Editing an antibody Fv against a helix-turn-helix regulator

The target is a helix-turn-helix transcriptional regulator from Lactobacillaceae, possibly just one domain of it.

Target sequence: MSLKEIRKQRGITQLNLVDMLYEDKYIISATVISNFEHGKSIEIDTINRIAKVLNVPVEELYTDEIRASNSK

Starting Fv, with VH and VL each numbered sequentially: VH: EVQLVESGGGLVQPGGSLRLSCAASGFTLNNYRIHWVRQAPGKGLEWVASIYPIRGSTSYADSVKGRFTISADTSKNTAYLQMNSLRAEDTAVYYCARENLVEIGGGPVFPFEYWGQGTLVTVSS VL: DIQMTQSPSSLSASVGDRVTITCRASQSVIGNNLAWYQQKPGKAPKLLIYSASILQSGVPSRFSGSRSGTDFTLTISSLQPEDFATYYCQQFHFTLSATFGQGTKVELK

In silico complex, binder last:
Amino acid sequence: MSLKEIRKQRGITQLNLVDMLYEDKYIISATVISNFEHGKSIEIDTINRIAKVLNVPVEELYTDEIRASNSK
Amino acid sequence: EVQLVESGGGLVQPGGSLRLSCAASGFTLNNYRIHWVRQAPGKGLEWVASIYPIRGSTSYADSVKGRFTISADTSKNTAYLQMNSLRAEDTAVYYCARENLVEIGGGPVFPFEYWGQGTLVTVSS
Amino acid sequence: DIQMTQSPSSLSASVGDRVTITCRASQSVIGNNLAWYQQKPGKAPKLLIYSASILQSGVPSRFSGSRSGTDFTLTISSLQPEDFATYYCQQFHFTLSATFGQGTKVELK
């Protein structure tokens, strides 16, 4: 599954995710989230924070293609 | 259209309890932080409490902490303020407000764009 | 906690006057998470300005906001009869709480 799929299954917008991170004192823009969902690199600390607020393993945030590539 | 309608205000004796409701329409309550703001007669605005239903996170003003509880029922699209151990200084019009997250160059901001019309709570012997 | 001190507490002005209201934060604040609200008797507050200087949609352009350090200013460039009201500044905090100034009552002379 991917971050985009997880968000949509839970009814969470990109802006909701920005607000959830803000509650944990971590400030990012929706553009950072959009970049990640479109396959662009973002900071590993941001990926870990997203995984934490969603309570999912970091691996689930990546698309299946990216996940398979990284496990090699 | 976005609307917030408060209800449940009334006259109550000191030490009593009251539950206020904030019925939301035109948006999904679960996705927005909801605030209670009160205004004593002839006085200014005082923030009371907030809830972000998506995370269940809450915050309270020191003046009400331990006495008031904010909650939400997302199936009814309604937020609540349970007020216990009421005091004369809790007499006020209670508004609910929805913040609107806006992204700007310096980071997110959270203006209270939508307000209800308020419900009066009077704490008197 | 950051406290917001508004000045003046009240003022009287004539139609067409330039009105300036100041809100001072008790300590340096990060960002511009400050808003201005207008409230008429018996009504809920109405958002005028957010992010210290950005005008809310539908608000007349005679309203403006600015910041200098810990001082935030609301200006009405040419007061209209519908502008007599009480004005509040509001700071939103990382603690997910807010602090309002005590209000400024603008009375039509």

Every structure and outcome here comes from prediction, and no binding has been measured.

1. VH N31Q and VH R55S go in together, and the pair scores above the starting design. In CDR-H1, N31 rests against target N16 and hydrogen bonds to it through its own backbone. Q31 keeps that bond and, being a methylene longer, also reaches the backbone of target G11 in a neighboring loop. In CDR-H2, R55 lies along target M20 and E23, hydrogen bonds to the M20 backbone and forms salt bridges with target E23 and D24. Serine trades all this for a hydrogen bond to E23. Elsewhere, VL F92 comes to rest against target Y22. We cannot say which edit helps, but the design can evidently improve without the arginine's salt bridges. Both edits are kept, and this becomes the template, the best design so far.

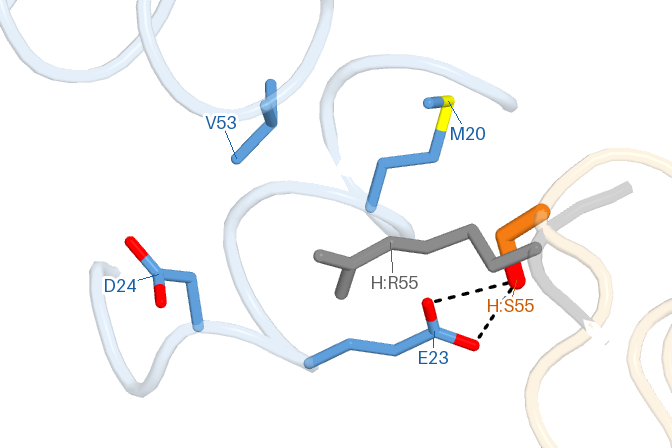
VH R55S near target M20, E23, D24 and V53, with the old side chain in gray, the new one in orange and target residues in blue. Here and below, any dashes link polar atoms that lie close in one sampled model; some don't hold up in repeat predictions, and the text doesn't count them.

2. VL H93R, in CDR-L3, ranks worse than the template. The histidine only grazes target Y22, and the arginine finds no stable partner at all. Next door, VL F92 loses its contact with Y22. A long, charged side chain seems to offer nothing here and may unsettle the loop around it, so H93 stays.

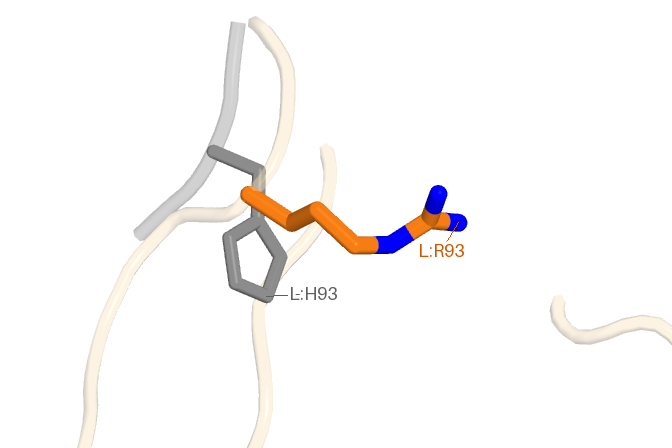
VL H93R, with the old binder laid onto the new pose and no target residue near enough to draw.

3. With VL L96Y, the design scores far below the template. L96, also in CDR-L3, sits against target E23. The tyrosine variant cannot be placed reliably on the target, so there are no new contacts to interpret. One plausible reading is that a rigid ring with a hydroxyl is too much for a space that leucine fits. The edit is dropped.

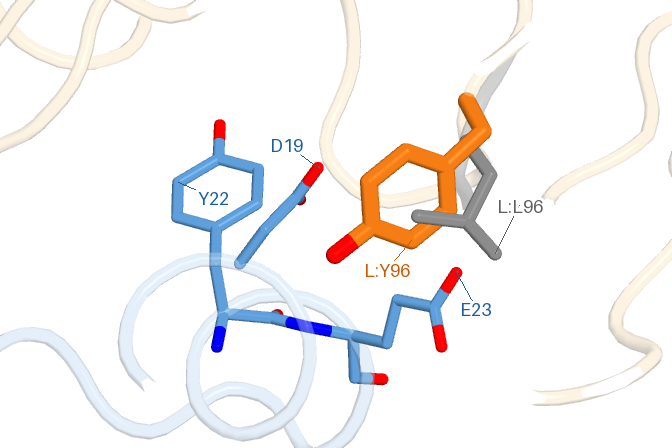
VL L96Y, shown with target D19, Y22 and E23.

4. VL T95N outperforms the template in silico. Neither the threonine nor the asparagine makes a lasting contact with the target, so the contacts do not explain the gain. The position lies between VL F94 and L96, which both meet the target, and replacing a beta-branched residue with one that tolerates more backbone conformations could help CDR-L3 present them. That is only a guess, but N95 joins the template.

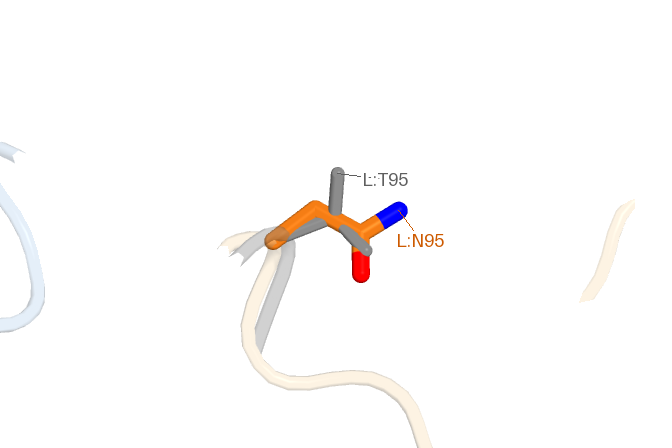
VL T95N, with no target residue within drawing distance.

5. Combining VH E99P with VL F92V gives a design that ranks far worse. E99, in CDR-H3, sits close to target D19, an apparently unfavorable pairing of like charges, and proline removes it without making a contact of its own. V92 loses the contact that F92 has with target Y22. There are gains, as VH L101 reaches target L15, and VL N95 hydrogen bonds to target D19 and leans on Y22. However, VH Y52 comes away from target E23 and VL F94 from target I27. Proline may distort the base of CDR-H3, or valine may be too small to replace the ring, and this trial cannot separate the two. Neither edit is kept.

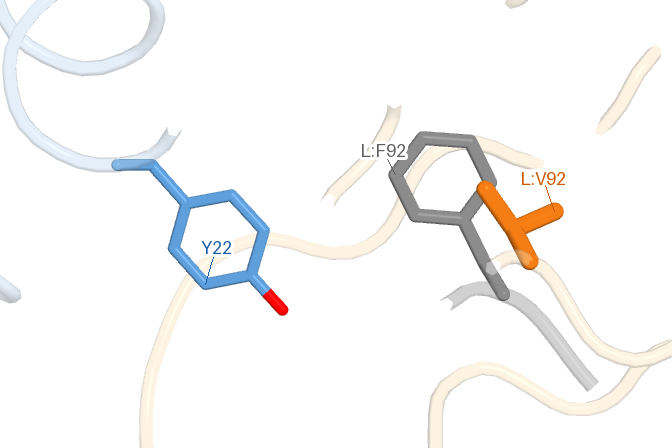
VL F92V, shown with target Y22.

6. VH L101G underperforms the template by a wide margin in silico. This CDR-H3 leucine lies against target D19, on the helix that runs through L15 to E23. Glycine manages only a glancing contact with L15, and VH E103 loses its own contact with that residue. A new hydrogen bond from VH R33 to the backbone of target D19 does not compensate. The likely cost is the loss of a nonpolar side chain covering the helix, perhaps compounded by a floppier loop. L101 remains.

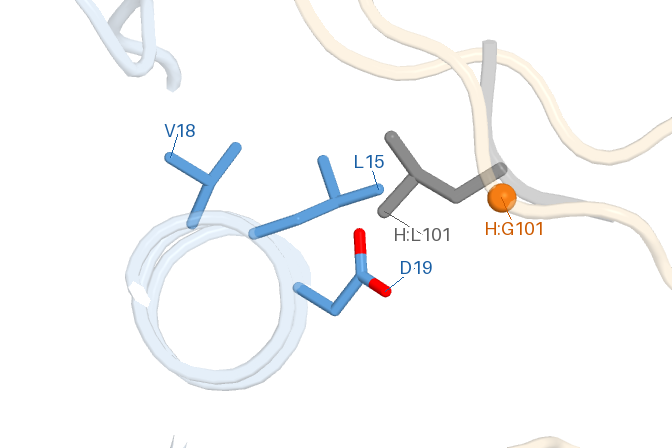
VH L101G, shown with target L15, V18 and D19.

7. VH S55N and VH L101S, made together, also score far below the template. Beforehand, S55 hydrogen bonds to target E23 and L101 covers target D19. Afterwards the prediction offers no trustworthy arrangement of the complex. Serine, like glycine in trial 6, lacks the leucine's hydrophobic bulk, which would fit both results. Still, the asparagine could share the blame, and we learn nothing about it on its own. The template is unchanged.

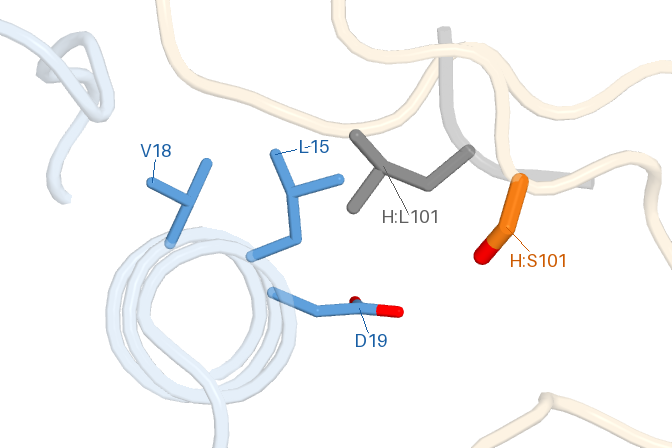
VH L101S, with the variant laid onto the earlier design's pose beside target L15, V18 and D19.

8. The pairing of VH Y52I with VL F94W ranks far worse than the template. Y52, in CDR-H2, hydrogen bonds to target N16 and lays its ring across target D19 and E23. F94 nestles among target Y22, K25 and I27, where the helix gives way to a loop. With both replaced, the binding mode is too uncertain to read. Isoleucine has neither the ring nor the hydroxyl of tyrosine, and tryptophan may be too large for the phenylalanine's niche. Either could be responsible, and both are discarded.

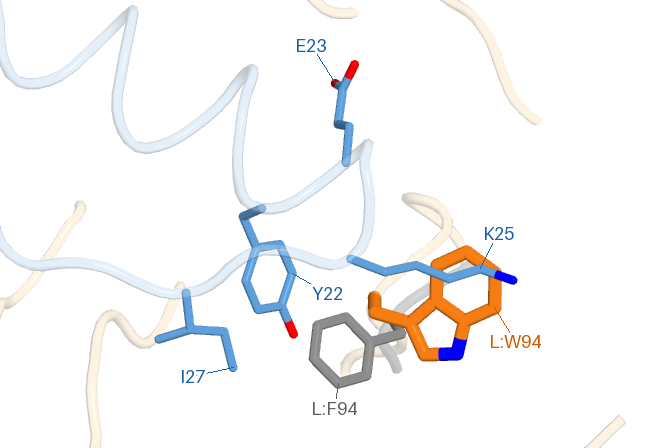
VL F94W, shown with target Y22, E23, K25 and I27.

9. VL L96Y returns, now on the template carrying VL N95, and again scores far below it. This time there is a structure to inspect. Like leucine, the tyrosine rests against target E23, and it adds a hydrogen bond to that residue. Meanwhile E23 loses its salt bridge with VH R33, its contact with VH Y52 and its hydrogen bond with VH S55. The tyrosine appears to engage the glutamate at the expense of its VH partners, which could also underlie trial 3. A new hydrogen bond has to be weighed against what it displaces. L96 is retained.

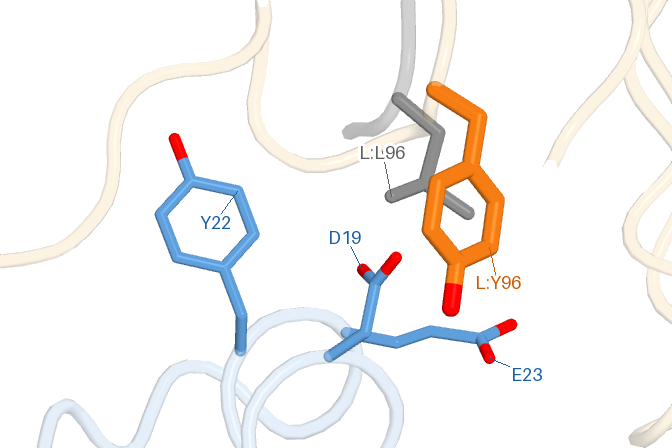
VL L96Y in the design carrying VL N95, shown with target D19, Y22 and E23.

10. VH N30F, in CDR-H1, ranks better than the template. The asparagine has no persistent contact with the target, whereas the phenylalanine brushes target R10, G11 and I12, at the end of a helix and the start of the following loop. Across the interface, VH Y52 gains a hydrogen bond to the backbone of target N16, VH I54 settles against target M20, and VH L101 reaches target L15. In exchange, VH S57 loses its hydrogen bond to target E23, and VH P108 and F110 lose contact with target V18 and D19, respectively. The ring's own contacts are so light that the benefit may come from a small reseating of the Fv toward the L15 and N16 end of the helix. F30 is carried forward.

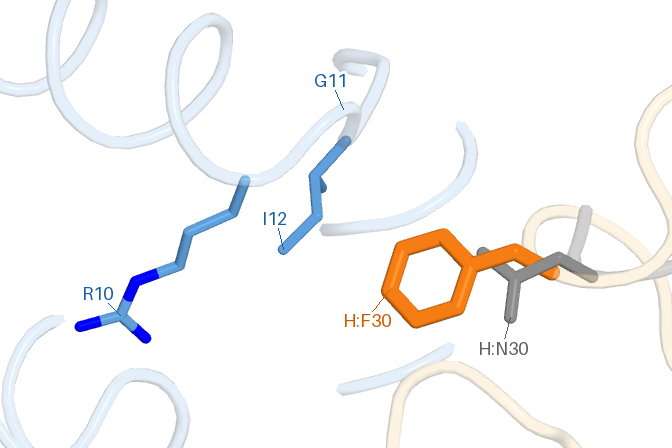
VH N30F, shown with target R10, G11 and I12.

11. VH Y52R scores far below the new template. Y52 hydrogen bonds to both the side chain and the backbone of target N16 while covering target D19 and E23. Arginine looks well matched to this acidic surface: it forms salt bridges with D19 and E23, hydrogen bonds to the D19 backbone and touches target M20. But the bonds to N16 are gone, VH R33 and S55 lose their links to E23, and VL F94 loses its backbone hydrogen bond to target K25. VH S57 regains E23 and VH P108 regains target V18, which is not enough. Since R33 already pairs with both acids in the template, a second arginine probably competes with it while giving up what the tyrosine does. Y52 stays.

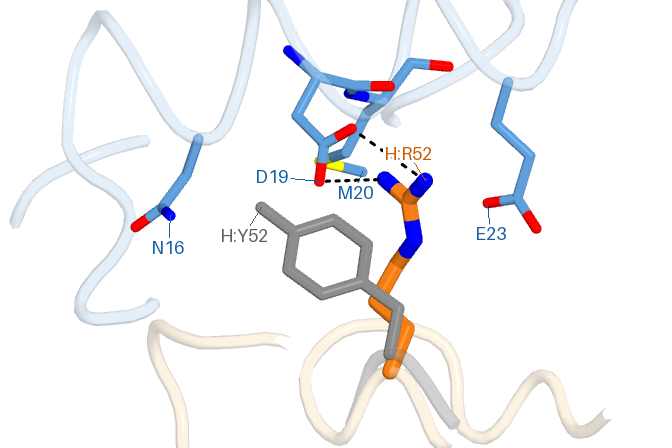
VH Y52R, shown with target N16, D19, M20 and E23.

12. VH Y52L together with VH I54L underperforms badly in silico, and the Fv docks in a different way. In the template, Y52 engages target N16, D19 and E23, and I54 fits against target I12, N16 and M20. In the variant, L52 lies against target Y22 and L54 against target S29, so CDR-H2 has left its original patch. These contacts belong to another binding mode and say little about how either leucine fits the old one. Neither edit is adopted.

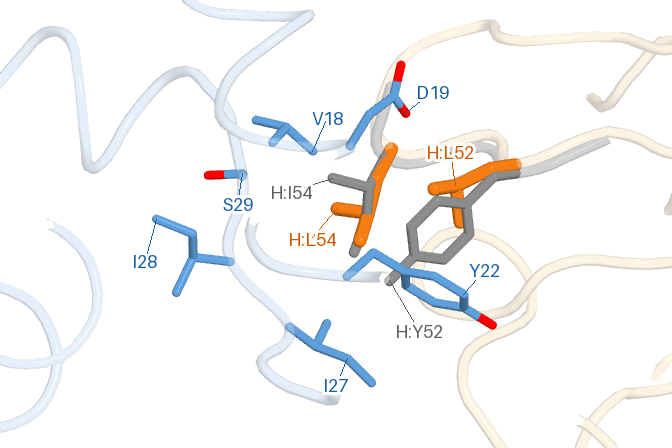
VH Y52L and I54L, with the old binder laid onto the new pose near target V18, D19, Y22, I27, I28 and S29.

13. On its own, VH I54L still ranks far worse than the template. Leucine meets the same target residues as isoleucine, namely I12, N16 and M20. VH Q31 gains contact with target N16, VH S57 a hydrogen bond to target E23, and VH P108 contact with target V18. The only loss is the hydrogen bond from VH Y52 to the N16 backbone, so the contacts hardly account for so large a drop. Perhaps the beta branch of isoleucine fits this largely hydrophobic patch more closely, or holds CDR-H2 in a way that aims Y52 at N16. I54 is kept.

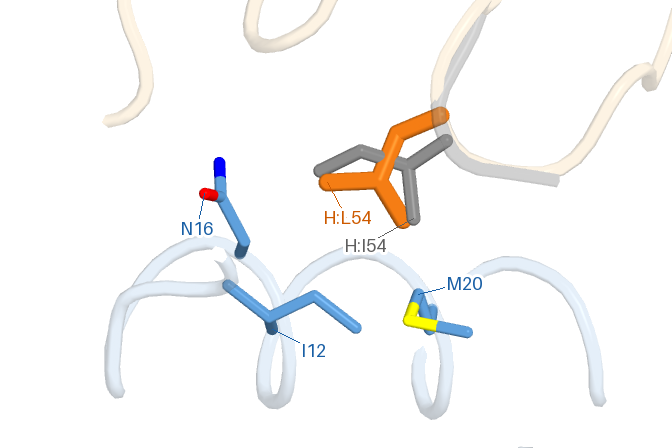
VH I54L, shown with target I12, N16 and M20.

14. VH Y52L alone likewise scores far below the template. Where the tyrosine bonds to target N16 and spans target D19 and E23, the leucine variant yields no dependable model of the complex. Each edit of trial 12 is therefore damaging by itself. Isoleucine, arginine and leucine at position 52 all lack a flat ring tipped with a hydroxyl, which suggests that this combination is what the site needs, although isoleucine is tested only alongside another edit. The tyrosine remains.

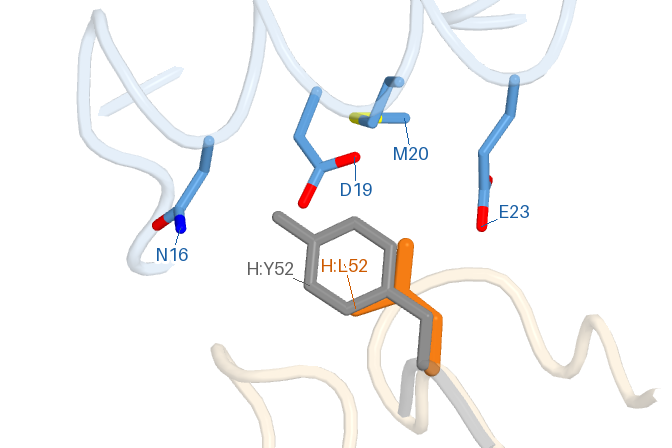
VH Y52L, with the variant laid onto the earlier design's pose beside target N16, D19, M20 and E23.

15. VL F92R with VL H93D ranks worse than the template. In the current template, F92 has no stable contact with the target and H93 just skims target Y22. Both new residues skim Y22 and do no more. Further along CDR-L3, VL F94 loses its backbone hydrogen bond to target K25, and VL L96 comes off Y22. As in trial 2, adding charge to this stretch seems to disturb more useful neighbors, though here we cannot single out one edit. Both are dropped.

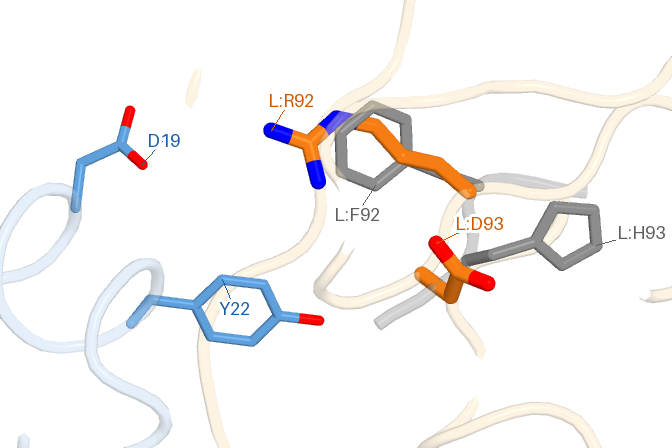
VL F92R and H93D, shown with target D19 and Y22.

16. VH G106F underperforms the template heavily in silico. G106 belongs to a run of glycines in CDR-H3 and makes only marginal contact with target I27. With phenylalanine there, the prediction does not settle on a credible complex, leaving no contacts to explain the drop. The loop may need a backbone conformation that favors glycine, or there may be no room for a ring. G106 stays.

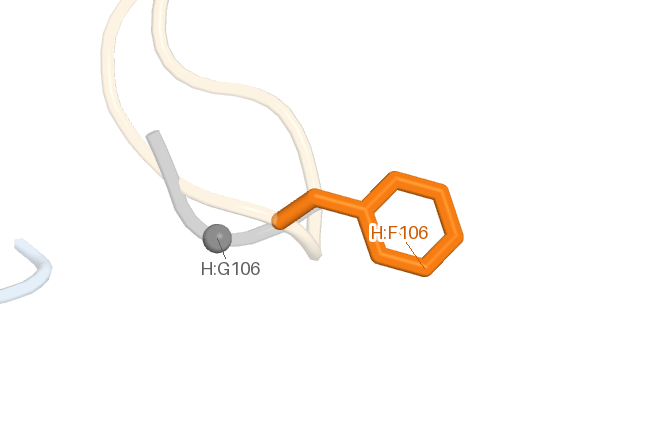
VH G106F, with no target residue close enough to be shown.

The best design overall is the one from trial 10, carrying VH N30F, N31Q and R55S and VL T95N. It ranks far better than the starting design, and its predicted interface is moderately confident.

Final Fv: VH: EVQLVESGGGLVQPGGSLRLSCAASGFTLFQYRIHWVRQAPGKGLEWVASIYPISGSTSYADSVKGRFTISADTSKNTAYLQMNSLRAEDTAVYYCARENLVEIGGGPVFPFEYWGQGTLVTVSS VL: DIQMTQSPSSLSASVGDRVTITCRASQSVIGNNLAWYQQKPGKAPKLLIYSASILQSGVPSRFSGSRSGTDFTLTISSLQPEDFATYYCQQFHFNLSATFGQGTKVELK

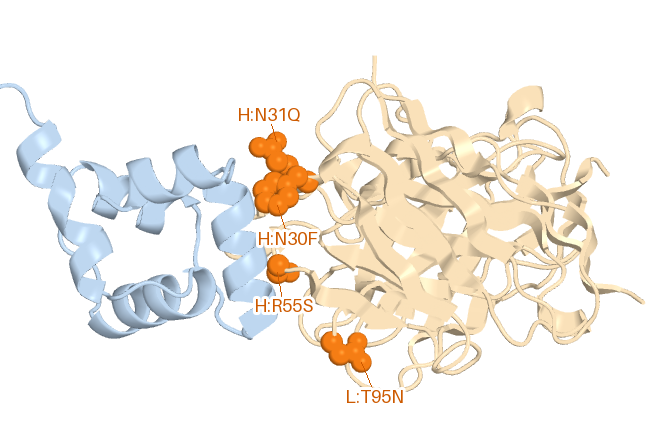
The whole final complex, with the target in pale blue, the binder in pale orange and the side chains that differ from the start as orange spheres.

What the predictions favor against this target is a binder built around the helix from target L15 to E23. At its center, VH R33 supplies a positive charge for target D19 and E23, while VH Y52 covers those residues with its ring and hydrogen bonds to target N16. VH I54 fits target I12 and M20, where even leucine is a poor substitute, and VH L101 provides hydrophobic bulk over target L15 and D19. A small polar residue at VH 55 is enough to hydrogen bond to E23. Target Y22 is surrounded by nonpolar side chains from VH P108 and F110 and VL F94 and L96, with F94 extending to target K25 and I27. VH E103 reaches target L15, S29 and A30. Neither it nor R33, P108 or F110 is edited, so their roles rest on modelled contacts alone.

The predicted gains come from around this core: an aromatic ring at VH 30 near target R10 to I12, asparagine at VL 95, and glutamine at VH 31 together with serine at VH 55. The predictions disfavor replacing VH Y52 or I54, shrinking VH L101, putting a ring at VL 96 or VH 106, and adding charge at VL 92 and 93. They also argue against giving target E23 new partners that displace the ones it already has.